Nanobody substitutions at the interface with a VapC family toxin

Target, a type II toxin-antitoxin system VapC family toxin from Chromatiaceae: MSLLDSSGWIEYFAEGPNAERFAPVVDDTSSLLVPTIVLHEVYRWADREGGESAASRSMATMQTGIVIDLDSDLAIASARAARNHRLPTADSIVYASAQSRGAIVWTQDEDFRDLPGVRYFPKVKVKRGA

Starting nanobody: DVQLVESGGGLVQAGGSLRVSCAASGRTKSIYGMGWFRQAPGKEREFVAAIQRLLLIAYYADSVKGRFTISRDSAKNTVYLQMNSLKPEDTAVYYCAAFKGFGDYDPYDEDDYDYWGQGTQVTVSS

The site comprised a helix-and-loop segment around target Tyr12 to Ala23, a helical surface from Trp45 to Ser58, and the tail at Val126 to Arg128. The binder's CDR2 laid Leu54, Leu55, Leu56 and Ile57 across the helices, while its Arg53 formed a salt bridge with target Glu15. Numbering is sequential along each chain, not by antibody convention. All structures and binding outcomes here were computed, not measured.

1. Y105M replaced a CDR3 tyrosine that had no lasting contact with the target. The prediction rendered the mutant a less potent binder than the parent sequence, and it was dropped. Met105 made no lasting contact either, so the contacts did not explain the loss.

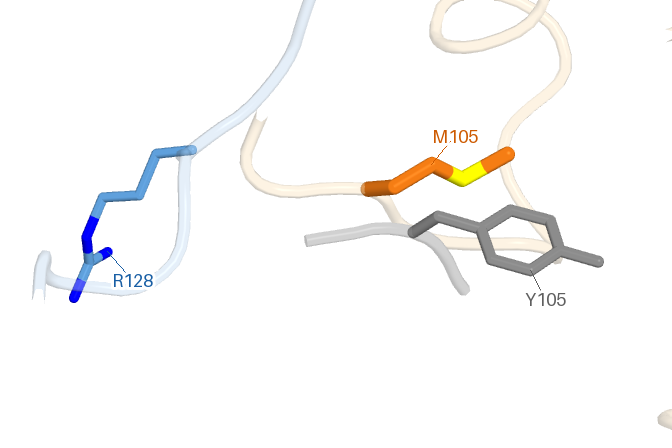
Y105M near target Arg128, with the old side chain gray, the new one orange and target residues blue. Each close-up shows one of several predicted models, with close polar atoms joined by dashes; the text goes by what most predictions agree on, which may be fewer bonds.

2. I57R and D104F were combined. Binder Ile57 had rested against target Glu49, Gly50 and Ala54, and Asp104 had grazed target Pro17, Val126 and Arg128. The mutant was predicted to be strongly affinity-reducing and was discarded. It could not be placed reliably on the target; either bulky replacement may have been responsible.

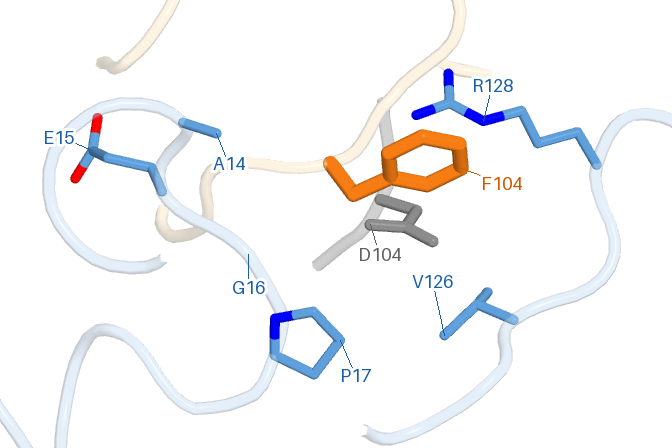
D104F, laid onto the earlier pose, with target Ala14 to Pro17, Val126 and Arg128.

3. L56Q and I57R made two CDR2 residues polar. Binder Leu56 had lain against target Arg57, and Ile57 against target Glu49, Gly50 and Ala54. The pair greatly weakened predicted binding and was dropped. Again no reliable arrangement emerged, suggesting that a possible charge pairing with target Glu49 could not replace nonpolar contact.

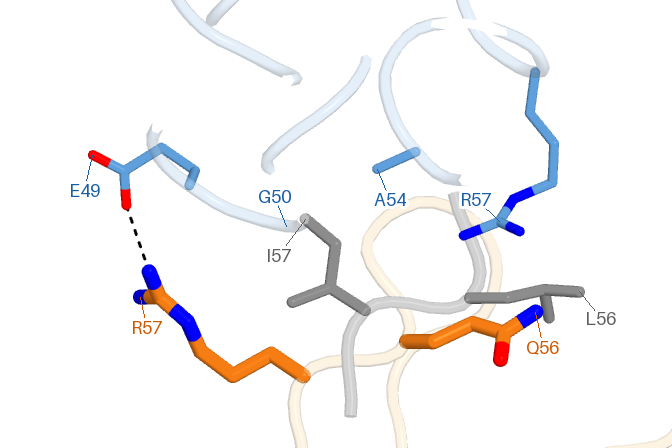
I57R and L56Q with target Glu49, Gly50, Ala54 and Arg57.

4. I57Y and F102H altered the same isoleucine and a CDR3 phenylalanine that had touched target Glu20. Relative to the parent sequence, the mutant was predicted to be a much poorer binder, and it was rejected. Its placement was also uncertain. Large side chains at binder position 57 were common to these losses, although none had been tested alone.

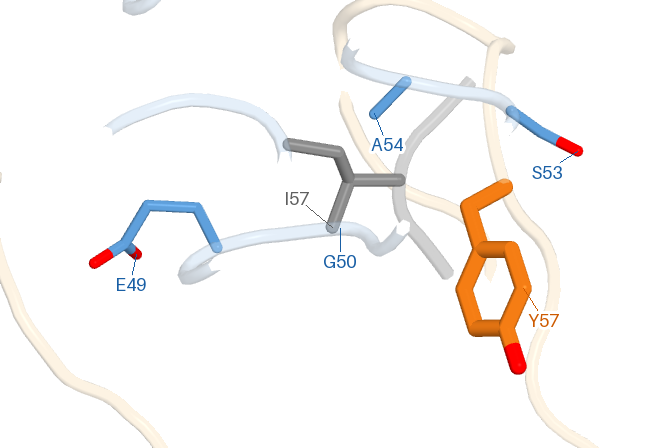
I57Y with target Glu49, Gly50, Ser53 and Ala54.

5. Y32A and F102I removed two rings: binder Tyr32 had contacted target Ala14 and Glu15, and Phe102 target Glu20. The modelled mutant was about as potent as the parent sequence, which was retained. Ala32 still met target Glu15, Ile102 met Ala14, and binder Tyr105 reached target Arg128. Neither ring appeared essential, though opposing effects could have cancelled.

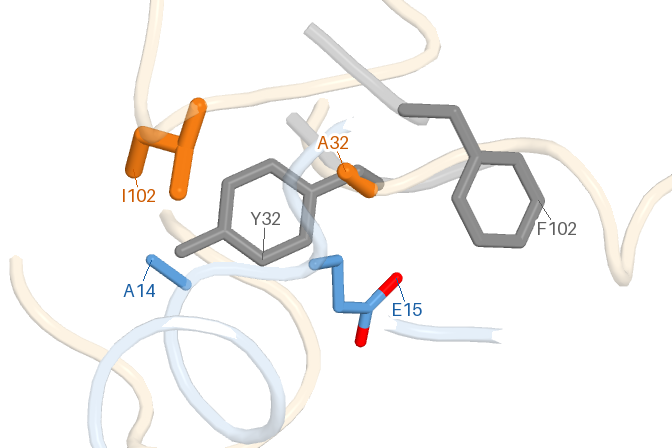
F102I and Y32A with target Ala14 and Glu15, the old binder laid onto the new pose.

6. I57L moved the branch point of the side chain facing target Glu49, Gly50 and Ala54. It was predicted to be affinity-enhancing, and the mutant became the parent sequence. Leu57 settled against target Trp45 and Glu49, and the binder shifted. Binder Gln52 gained a hydrogen bond to the target Ala14 backbone, the Leu54 backbone bonded to target Arg57, and Phe102 reached target Tyr12. Leucine's shape probably fitted the tryptophan better and allowed this reseating.

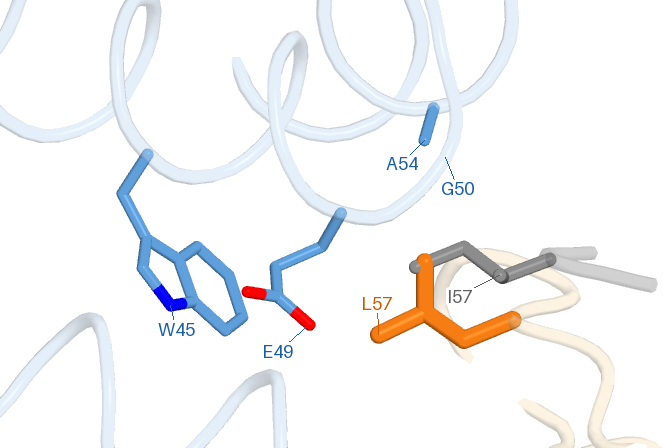
I57L with target Trp45, Glu49, Gly50 and Ala54.

7. Y32F and G33F changed CDR1, where Tyr32 had leaned on target Glu15 and Gly33 had only brushed it. Together they sharply weakened predicted binding and were discarded. Both phenylalanines made similar contacts, but binder Gln52 switched its backbone partner from target Ala14 to Phe13, and Leu54 lost its bond to target Arg57. A ring in place of glycine may have displaced CDR2.

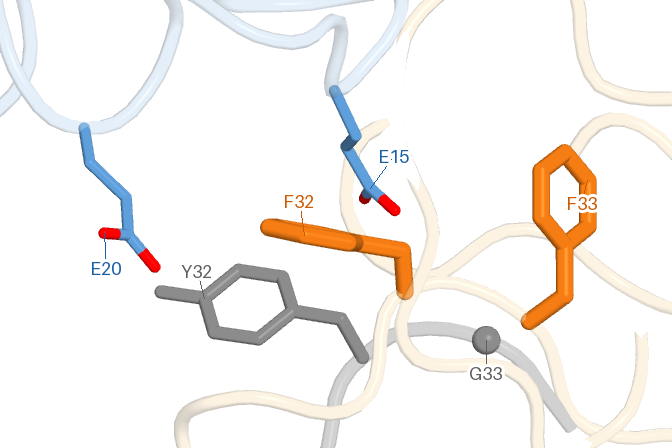
Y32F and G33F with target Glu15 and Glu20.

8. L54R and D104G were introduced together. Binder Leu54 had covered target Tyr12, Phe13 and Glu15, with backbone hydrogen bonds to Glu15 and Arg57; Asp104 had skimmed target Glu15 to Pro17 and Lys127. Relative to the parent sequence, the mutant was a better predicted binder, and both substitutions were kept. Arg54 preserved those contacts except the bond to target Arg57, and added hydrogen bonds to Tyr12, including its backbone. Gly104 bonded backbone to backbone with target Glu15 and Gly16. Binder Gln52 switched to the target Phe13 backbone, and Phe102 left target Tyr12 and Glu15. Arginine's polar tip and the removal of an acid near target Glu15 could each have helped.

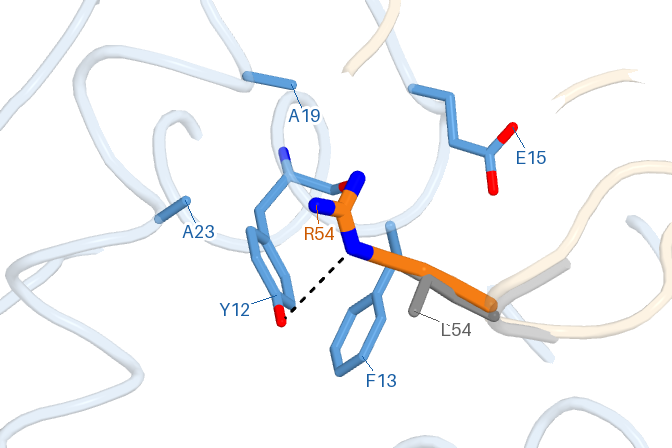
L54R with target Tyr12, Phe13, Glu15, Ala19 and Ala23.

9. G33A added a methyl group to a binder residue that had scarcely reached target Glu15. The prediction rendered the mutant far less potent, and it was rejected. Ala33 had no lasting target contact, and binder Gln52, Gly104 and Tyr105 each lost an interaction with target Glu15. Together with the G33F mutant, this suggested that glycine let the surrounding loops close around that glutamate.

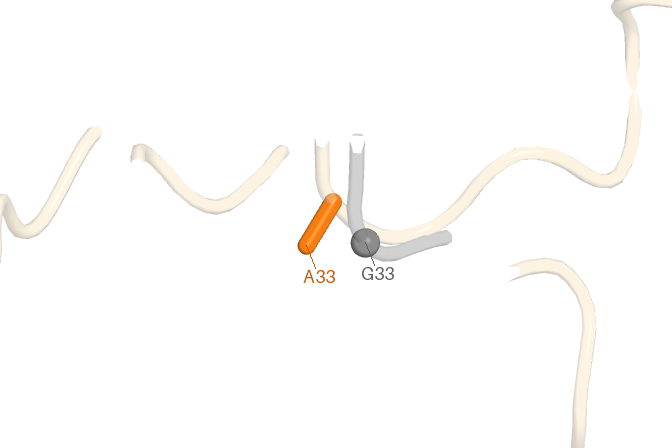
G33A, with no target residue close enough to be drawn.

10. Q52N and F102G shortened two side chains. Binder Gln52 had bonded to the target Phe13 backbone and touched Glu15, and Phe102 had lain against target Glu20 and Ala23. The mutant was predicted to be affinity-enhancing and became the parent sequence. Asn52 kept the glutamine's contacts, the Gly102 backbone hydrogen-bonded to target Glu20, and binder Tyr105 came against target Glu15, although Arg54 retained only its backbone-directed bond to target Tyr12. Smaller residues may have permitted a closer approach, but their contributions were not separated.

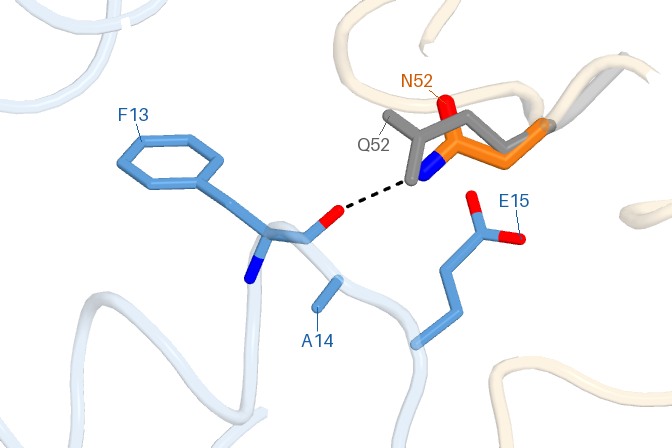
Q52N with target Phe13, Ala14 and Glu15.

11. Y32R and L57F replaced the binder tyrosine beside target Glu15 and the leucine against target Trp45 and Glu49. They greatly weakened predicted binding and were dropped. Arg32 formed salt bridges with target Glu15 and Glu20, binder Arg53 and Arg54 also paired with Glu15, and Phe57 extended to target Gly50 and Ala54. However, binder Asn52 left target Glu15, the Arg53 backbone lost its bond there, and Arg54 traded its bond to the target Tyr12 backbone for another to that residue. The added charge pairs apparently did not compensate for this rearrangement.

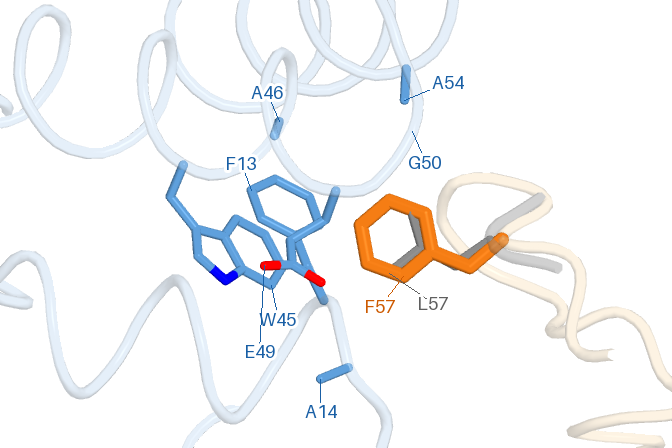
L57F with target Phe13, Ala14, Trp45, Ala46, Glu49, Gly50 and Ala54.

12. N52G and L56V trimmed CDR2, where Asn52 had engaged target Phe13 and Glu15, and Leu56 target Arg57. Relative to the parent sequence, the mutant was predicted to bind far more poorly and was discarded. Val56 kept its contact, but Gly52 merely brushed target Glu15. Binder Tyr32 moved from target Glu15 to Glu20, and Gly102 and Gly104 lost their bonds to Glu20 and Glu15, respectively. Removal of the amide was the likelier cause, though it was not isolated.

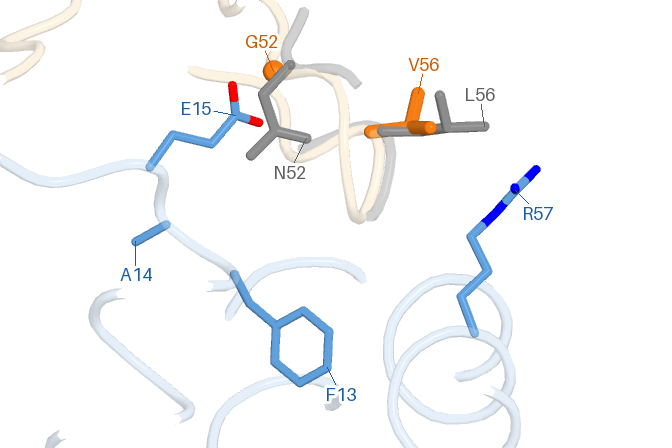
N52G and L56V with target Phe13, Ala14, Glu15 and Arg57.

13. R54N shortened the binder residue spanning target Tyr12, Phe13 and Glu15. The modelled mutant was less potent, so arginine stayed. Asn54 reproduced those contacts, hydrogen bonds included, while binder Tyr105 no longer lay against target Glu15. Arginine's length or charge may have mattered near the acidic loop, but the local contacts did not show why.

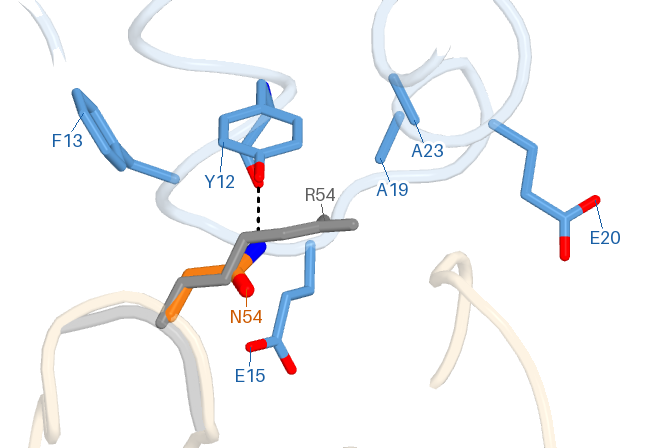
R54N with target Tyr12, Phe13, Glu15, Ala19, Glu20 and Ala23.

14. L55F and G103A enlarged two binder residues. Leu55 had nestled among target Phe13, Trp45, Arg57 and Ser58, and Gly103 had lightly touched target Glu15, Gly16, Ala19 and Glu20. The mutant was predicted to be strongly affinity-reducing and was rejected. Phe55 additionally reached target Ala46 and Ala54 and bonded to Arg57 through its backbone, while Ala103 pressed against target Glu15 and Glu20. Binder Leu57 gained target Ala14, but Gly102 lost its bond to target Glu20. Either enlargement could have disturbed a close fit.

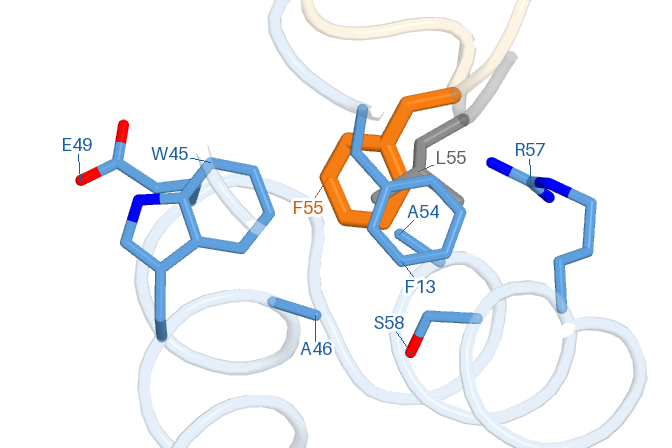
L55F with target Phe13, Trp45, Ala46, Glu49, Ala54, Arg57 and Ser58.

15. L56F replaced the binder leucine lying along target Arg57. It had little effect on predicted binding, and leucine was retained. Phe56 touched the same arginine, suggesting room for a ring but no benefit from it.

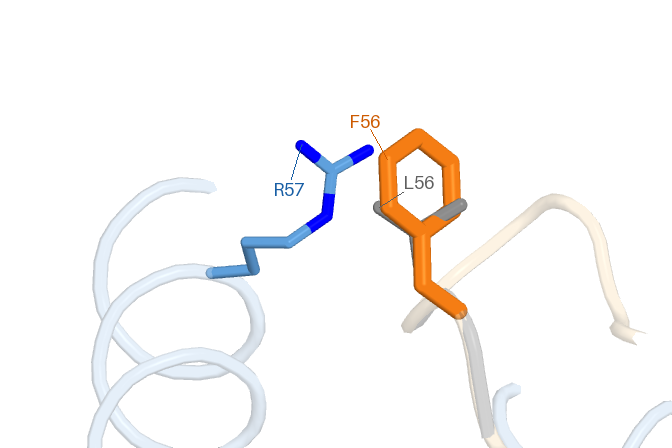
L56F with target Arg57.

16. L57F was tested alone at the contact with target Trp45 and Glu49. Relative to the parent sequence, it gave a poorer predicted binder and was dropped. Phe57 again spread to target Gly50 and Ala54, probably fitting less well despite the wider contact. The loss was smaller than in mutant 11, implying that Y32R had added to that one.

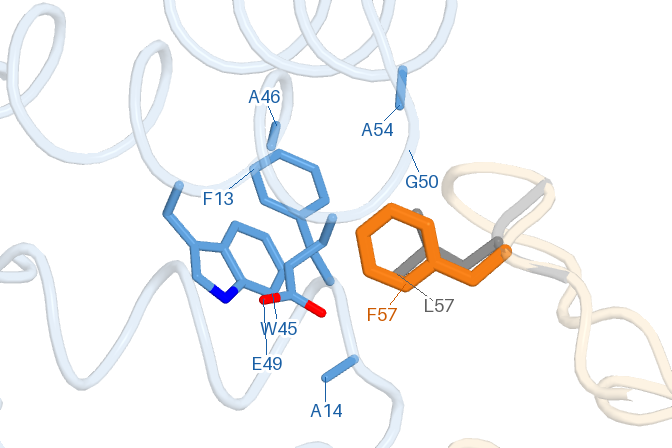
L57F with target Phe13, Ala14, Trp45, Ala46, Glu49, Gly50 and Ala54.

The best design was mutant 10, carrying Q52N, L54R, I57L, F102G and D104G. It had a confidently modelled interface and was predicted to bind far better than the starting nanobody.

Final nanobody: DVQLVESGGGLVQAGGSLRVSCAASGRTKSIYGMGWFRQAPGKEREFVAAINRRLLLAYYADSVKGRFTISRDSAKNTVYLQMNSLKPEDTAVYYCAAFKGGGGYDPYDEDDYDYWGQGTQVTVSS

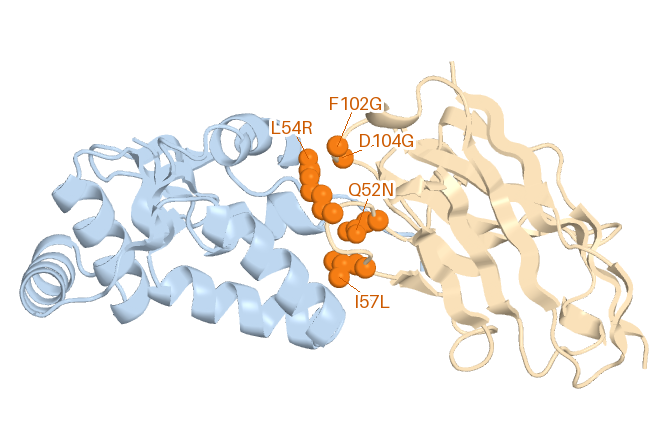
The final complex, with the target pale blue, the binder pale orange and side chains that differ from the start as orange spheres.

The predictions favored a binder with a compact nonpolar patch beside a hydrogen-bond network. Binder Leu55 and Leu57 covered the surface around target Trp45, while position 56 accepted leucine or phenylalanine against target Arg57. An amide at binder position 52 and arginine at 54 engaged the target Phe13 and Tyr12 backbones. Target Glu15 was the hub, met by binder Tyr32, residues 52 to 54, Gly104 and Tyr105. Glycines at binder positions 102 to 104 appeared to let the CDR3 backbone approach target Glu15, Gly16 and Glu20, and binder Asp106 rested against the target's tail. The predictions argued against any side chain at binder position 33, aromatic or charged residues at 57, and added bulk or salt bridges that came at the expense of backbone hydrogen bonds.